The target was a DUF3630 family protein from Shewanella.

Target sequence: MKVQFVESLLTAYAEVNLSAWDNLRLVLSECAHHGCEARGFEVEFVSDSGQAQHYWVEVGDMWLDCGRTNAYSATITRLSDAQVSRANTKKALECAILSQEQIGLLCMQNAHFDHC

Starting nanobody, numbered sequentially along the chain: QVQLQESGGGTVQPGGSLKLSCSAAPEISSRLKMMGWFRQAPGQEREFVAGILLSSGFAYYADSVKGRFTISRDNAMNAVYLQMNSVKAEDTAVYYCAASGRYANFKAAEKYDYWGQGTQVTVSS

Predicted structure:
């Protein structure tokens, strides 16, 4: 059920290319509407081109990349286990978790919903 | 056979407020996934104003209206609204309601399957 929901979400929003922040808000809002537990993160990792910060969403044991925090347009993608591991193990990583209050504020402005 | 019907247009002074409404016909309402508002001033290209996902109510705005306009929907998801506050002369345009049976880029007019006939908003000094 969670895998099928995530796949449906990615398929439905493949063409919705918003800023990374708005992608994060979109994913959290849709997960809450469908009663799926989801947690937002600001993640820092090092790549060949230097350090980058992304917004990620954890849905169950799956991870979605919403894009670089400063991106004005990004595609939401599902991260592989290897990608998630690399981000946690190679450099000091910052991971910001949106509180229930922060998620509620985002969704109260746009929709009424429940969490997973 | 009107599938989307706008209402609420009119004349408003700069700094004032106006609320637009759009109703979807019952024949299409159950299959809609997103709705939006576009506007077109004389001699200008049509531009995106605001869009909303009918699932969660997630809303997205053009930079030119962010903080001033609010898109919303009713609980039955057969109508959407555009609350226009702090209006400026540059907001003068025909406002079109649009709807899609698919999720897609809010700003891409070609992704919307249904369109209203438009309602005039005039901001007079």

All structures and outcomes here were computed rather than measured, so every statement about binding rests on a predicted score for the interface.

Round 1 combined p.Ser55Thr, p.Tyr103Phe and p.Asn105Lys in the nanobody, and predicted affinity was lower. Originally, Ser55 in CDR2 hydrogen-bonded to target Glu30 and, through its backbone, to His33. In CDR3, Tyr103 lay against target Ala12 and Tyr13, while Asn105 paired backbone to backbone with target Glu15. The variant could not be placed reliably, leaving the cause unclear.

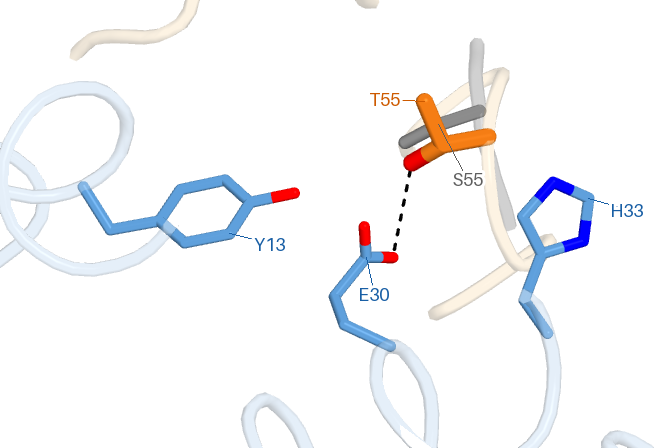
The p.Ser55Thr replacement near target Tyr13, Glu30 and His33, with the old side chain gray, the new one orange and target residues blue. Here and below, any dashes link polar atoms that lie close in one sampled model; the text follows the consensus of the predictions, so the two can differ.

Round 2 brought p.Leu53Phe and p.Phe58Ser, a pair disfavored by the calculation. Within CDR2, Leu53 had rested on target Tyr13, Leu26 and Glu30, and Phe58 had covered target Leu18, Arg25, Leu26 and Ser29. No dependable pose emerged. A bulkier residue at 53 may have crowded this largely helical surface, or serine may have left it uncovered.

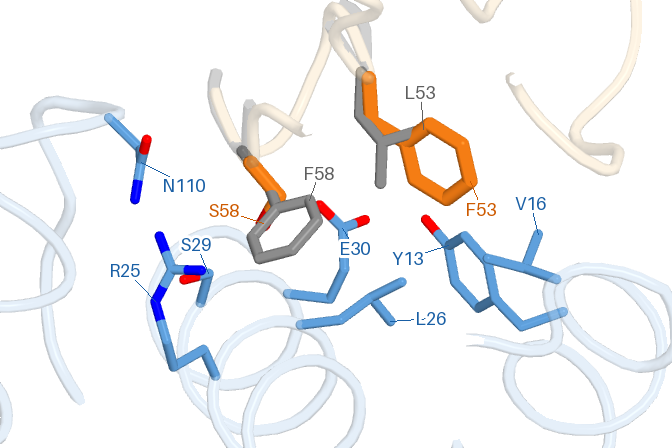
The p.Phe58Ser and p.Leu53Phe replacements laid onto the earlier pose, near target Tyr13, Arg25, Leu26 and Glu30.

In round 3, p.Tyr60Leu and p.Ala104Phe gave a predicted gain and became the current lead. Leu60 in CDR2 kept the tyrosine's contact with target Asp22 but lost Leu18. Phe104 in CDR3 only grazed target Glu15 and Val16, as alanine had. Its neighbor Asn105 gained a hydrogen bond to the backbone of target Asn17, so the benefit may have been indirect.

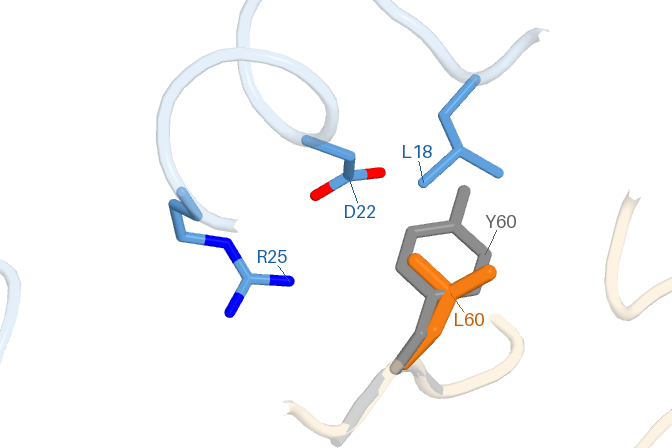
The p.Tyr60Leu replacement beside target Leu18, Asp22 and Arg25, with the old binder laid onto the new pose.

Round 4 reversed both changes with p.Leu60Tyr and p.Phe104Ala and added p.Asn105Ala; the result was inferior by the score. The binder shifted, Tyr60 met target Leu18 instead of Asp22, and Leu53 left target Leu26. Ala105 made neither of the asparagine's hydrogen bonds, to target Glu15 and Asn17, which plausibly loosened CDR3.

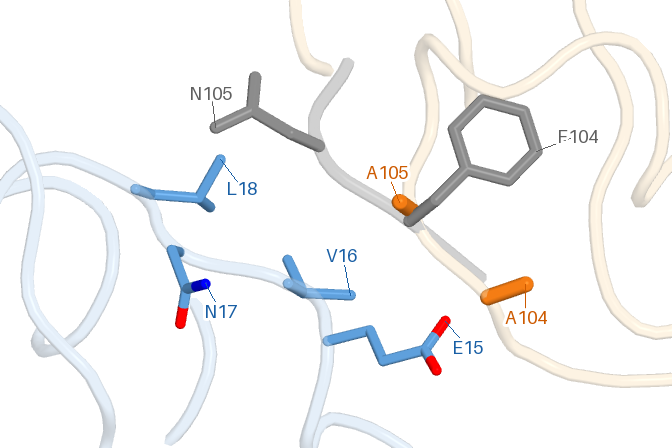
The p.Asn105Ala and p.Phe104Ala replacements near target Glu15, Val16 and Asn17.

With p.Ala59Gln and p.Lys111Arg in round 5, predicted affinity was essentially unchanged, and the current lead stayed. Position 59 in CDR2 bonded to target Arg25 through its backbone with either side chain. In a shifted pose, Arg111 in CDR3 formed a salt bridge with target Glu15, which lysine had by then only brushed. The charge pairing brought no evident net benefit.

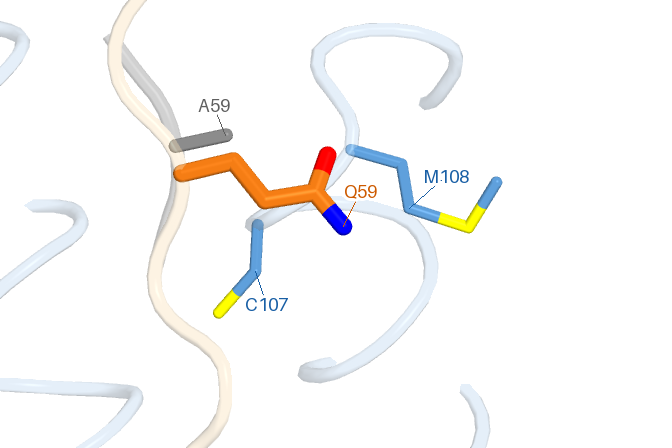
The p.Ala59Gln replacement near target Cys107 and Met108.

Round 6 tried p.Arg31Ser, p.Leu60Tyr and p.Phe104Ile and produced a predicted loss. Position 31 in CDR1 had no lasting contact before or after, Ile104 remained peripheral, and Tyr60 added target Leu18 to its Asp22 contact. However, binder Leu53, Ser55 and Ser56 lost their respective contacts with target Leu26, Glu30 and Ser29, suggesting a less well seated CDR2.

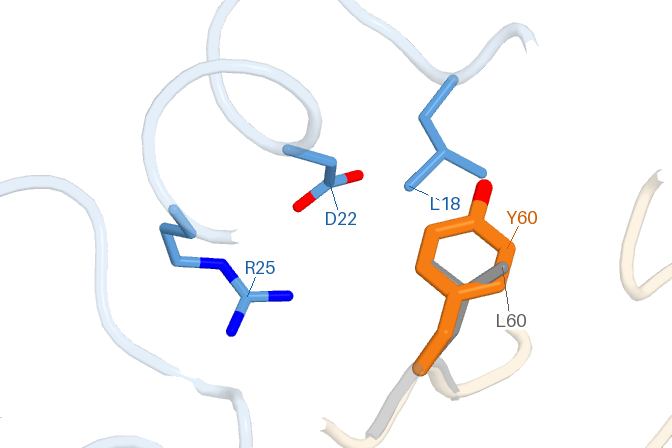
The p.Leu60Tyr replacement beside target Leu18, Asp22 and Arg25, with the old binder laid onto the new pose.

In round 7, p.Phe58Tyr, p.Leu60Ile and p.Tyr103Ser were strongly disfavored by the calculation. No trustworthy pose was found. The added hydroxyl at 58 may have suited target Leu18 and Leu26 poorly, and serine at 103 was probably too short to cover target Ala12 and Tyr13.

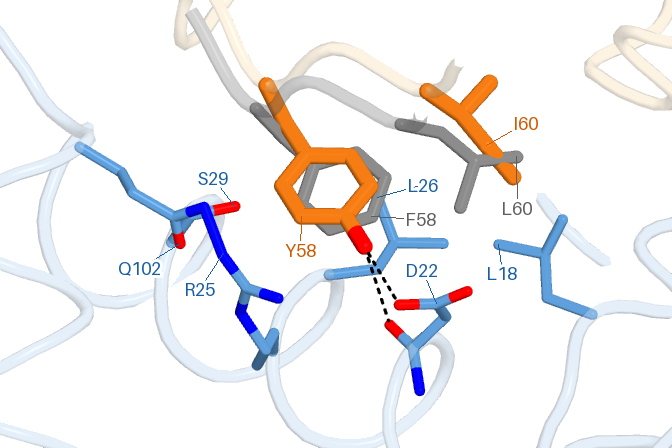
The p.Phe58Tyr and p.Leu60Ile replacements near target Leu18, Asp22, Arg25 and Leu26.

Round 8 paired p.Ser56Gly with p.Phe104Asn, and predicted affinity fell. Ser56 had nestled against target Ser29, Glu30 and His33 and hydrogen-bonded to Glu30. Glycine, lacking a hydroxyl, kept only faint contact. Asn104 stayed marginal, but the binder moved, separating Leu53 from target Leu26 and breaking the bond from Asn105 to target Asn17.

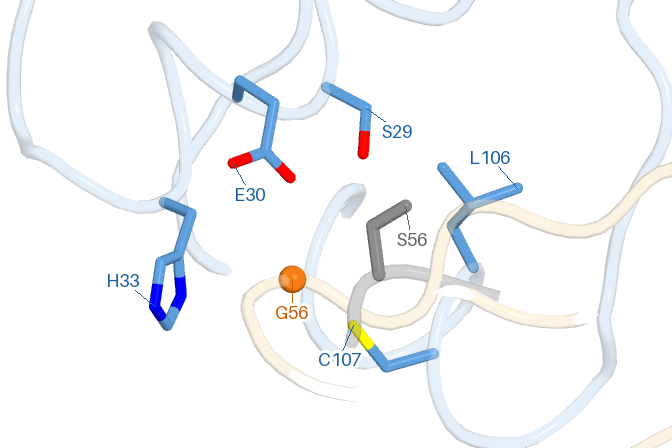
The p.Ser56Gly replacement near target Ser29, Glu30 and His33.

The round 9 variant, carrying p.Ser55Thr, p.Phe58Leu and p.Ala59Gly, was inferior by the score. Thr55 and Gly59 preserved their predecessors' hydrogen bonds. Leu58 kept target Arg25 and Leu26 and reached Cys107, but gave up Leu18 and Ser29. Although binder Leu60 picked up target Leu18, Ser56 lost its packing against target His33. Losing the broad aromatic ring was a plausible cause.

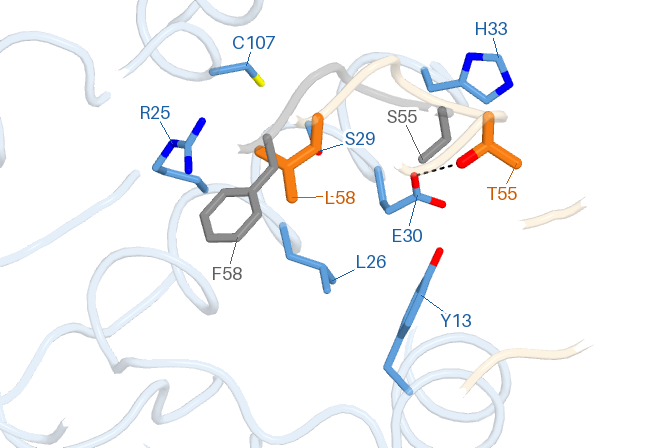
The p.Phe58Leu and p.Ser55Thr replacements near target Arg25, Leu26, Glu30 and His33.

Round 10 introduced p.Tyr103Asn and p.Asn105Leu, with a large predicted loss. Asn103 left target Ala12 and Tyr13, and Leu105 lost the hydrogen bonds to target Glu15 and Asn17. As the pose changed, binder Phe104 moved onto Ala12 and Tyr13 and Leu60 reached target Leu18, but Leu53 lost target Tyr13 and Leu26. The new packing apparently could not compensate.

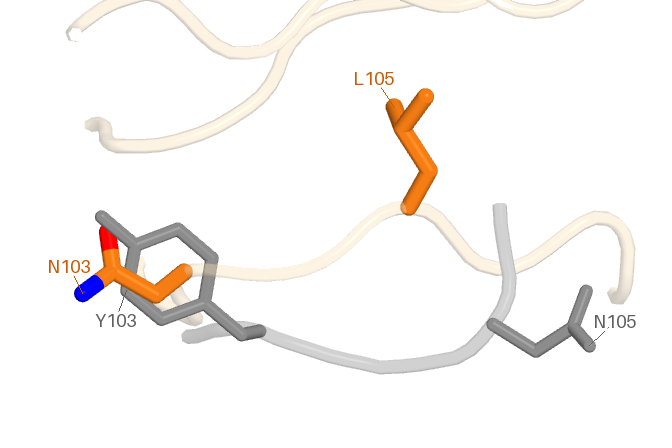
The p.Asn105Leu and p.Tyr103Asn replacements, with the old binder laid onto the new pose and no target residue close enough to draw.

For p.Leu53Ile and p.Phe58Asp in round 11, predicted affinity was far lower, and the model offered no reliable placement. Aspartate put a charge where a ring had covered target Leu18 and Leu26, probably a costly exchange. Isoleucine, branched nearer the backbone, may also have fitted target Tyr13 and Leu26 less well.

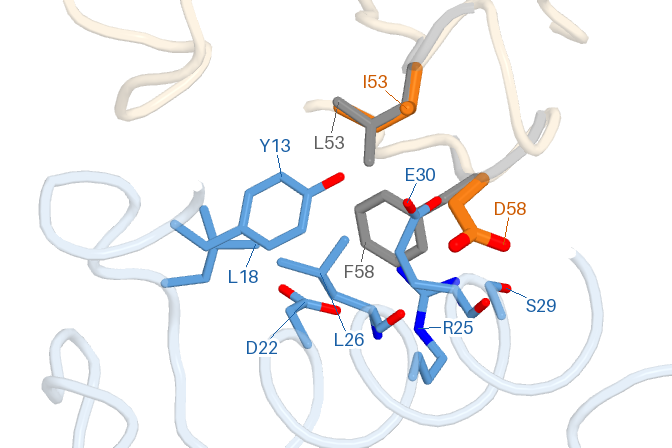
The p.Phe58Asp and p.Leu53Ile replacements laid onto the earlier pose, near target Tyr13, Leu18, Arg25 and Leu26.

Round 12 combined p.Ala59Gln, p.Lys107Asn and p.Lys111Arg, which were favored by the calculation and carried forward. Gln59 kept the backbone bond to target Arg25, Arg111 bridged to target Glu15, and the pose shifted, giving Ser56 a backbone bond to target Glu30. Only p.Lys107Asn distinguished this variant from round 5, so it appeared to tip the balance. Yet this CDR3 position had no persistent target contact with either residue, so direct contacts did not explain its effect.

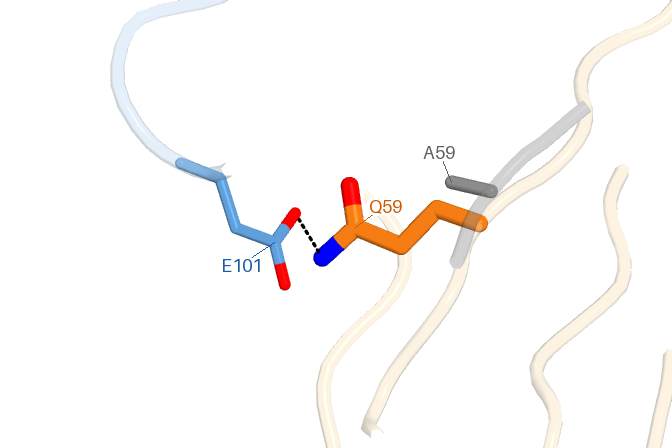
The p.Ala59Gln replacement near target Glu101.

In round 13, p.Ser55Glu and p.Asn105Trp proved far inferior by the score. With no credible pose, the reasons could only be inferred. Glutamate replaced a hydrogen-bond donor to target Glu30 with a like charge, while tryptophan was probably too bulky where asparagine had bonded to target Glu15 and Asn17.

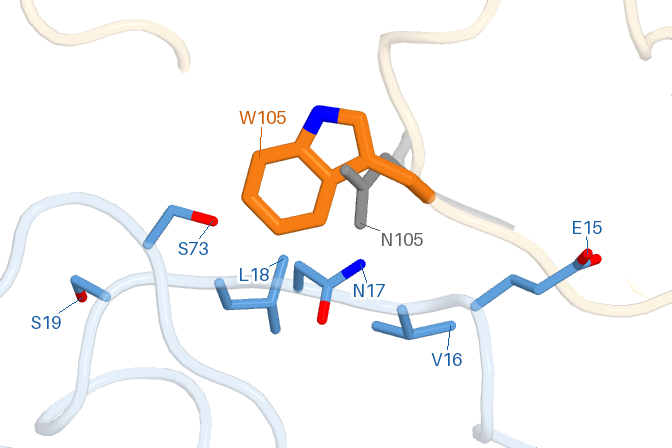
The p.Asn105Trp replacement near target Glu15, Val16, Asn17 and Leu18.

Round 14 joined p.Leu60Tyr with p.Tyr103Arg; predicted affinity was higher, and this became the current lead. Tyr60 again spanned target Leu18 and Asp22. Arg103 preserved the packing on target Ala12 and Tyr13 and added a hydrogen bond to Tyr13, consistent with its long aliphatic stem and polar tip. Neither replacement was tested alone.

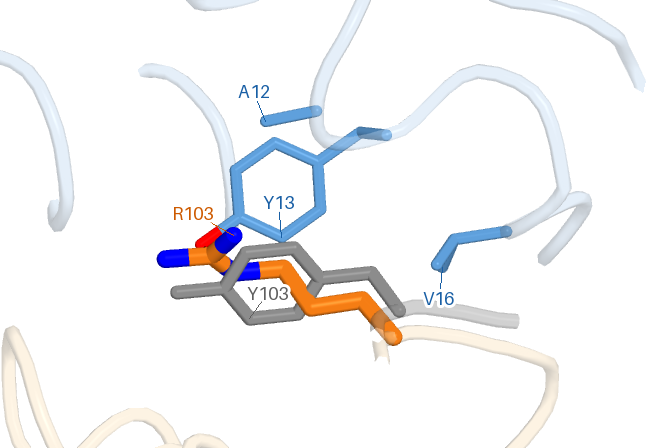
The p.Tyr103Arg replacement beside target Ala12, Tyr13 and Val16.

Round 15 made p.Ser55Gly, p.Gln59Ala and p.Asn105Val, and the predicted loss was large. Backbone bonds from positions 55 and 59 survived, but Gly55 lost the bond to target Glu30, and Val105 traded the Asn17 bond for packing on target Glu15 and Val16. The binder shifted, pulling Leu53 off target Tyr13 and Leu26 and costing Ser56 its packing on Glu30. A new salt bridge from Arg103 to target Glu30 apparently could not offset this.

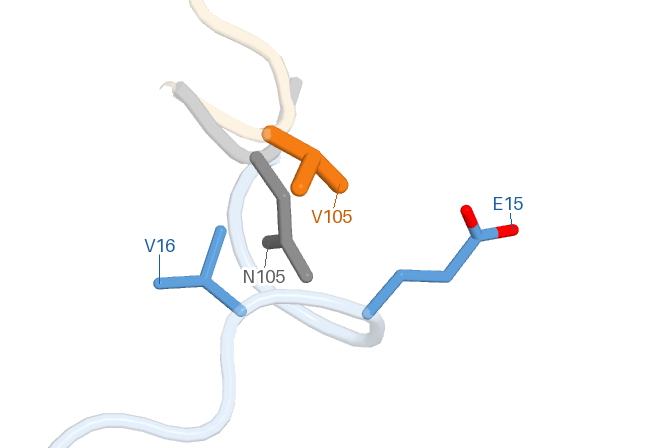
The p.Asn105Val replacement near target Glu15 and Val16, with the old binder laid onto the new pose.

The best design overall came from round 14 and was far superior to the start by the score, with a confidently modelled interface. It carried p.Ala59Gln, p.Tyr103Arg, p.Ala104Phe, p.Lys107Asn and p.Lys111Arg, with position 60 back to tyrosine.

Its sequence was: QVQLQESGGGTVQPGGSLKLSCSAAPEISSRLKMMGWFRQAPGQEREFVAGILLSSGFQYYADSVKGRFTISRDNAMNAVYLQMNSVKAEDTAVYYCAASGRRFNFNAAERYDYWGQGTQVTVSS

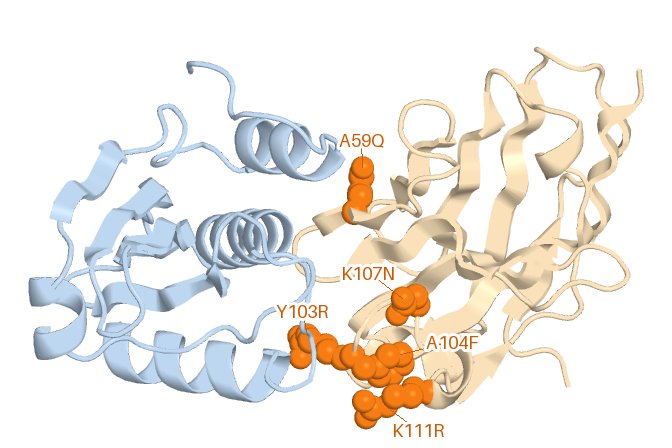
The whole final complex, with the target pale blue, the binder pale orange and side chains differing from the start as orange spheres.

Against this target, the predictions favored a CDR2 with hydrophobic Leu53 and aromatic Phe58 around target Leu26, and small hydroxyl-bearing Ser55 and Ser56 bonding to target Glu30. Position 59 contributed through its backbone, while both leucine and tyrosine at 60 appeared in improved designs. In CDR3, they favored a long side chain at 103, such as arginine, against target Ala12 and Tyr13, and Asn105 bonding to the backbone of target Asn17. Phe104 and Asn107 accompanied gains with little direct contact, and Arg111 complemented target Glu15.

The calculations disfavored variants that shortened 103, removed the serine hydroxyls, put an acid at 55 or 58, or replaced Leu53, Phe58 or Asn105. Because replacements came in groups, these preferences remained inferences, but new contacts did not make up for disturbing that core in the predictions.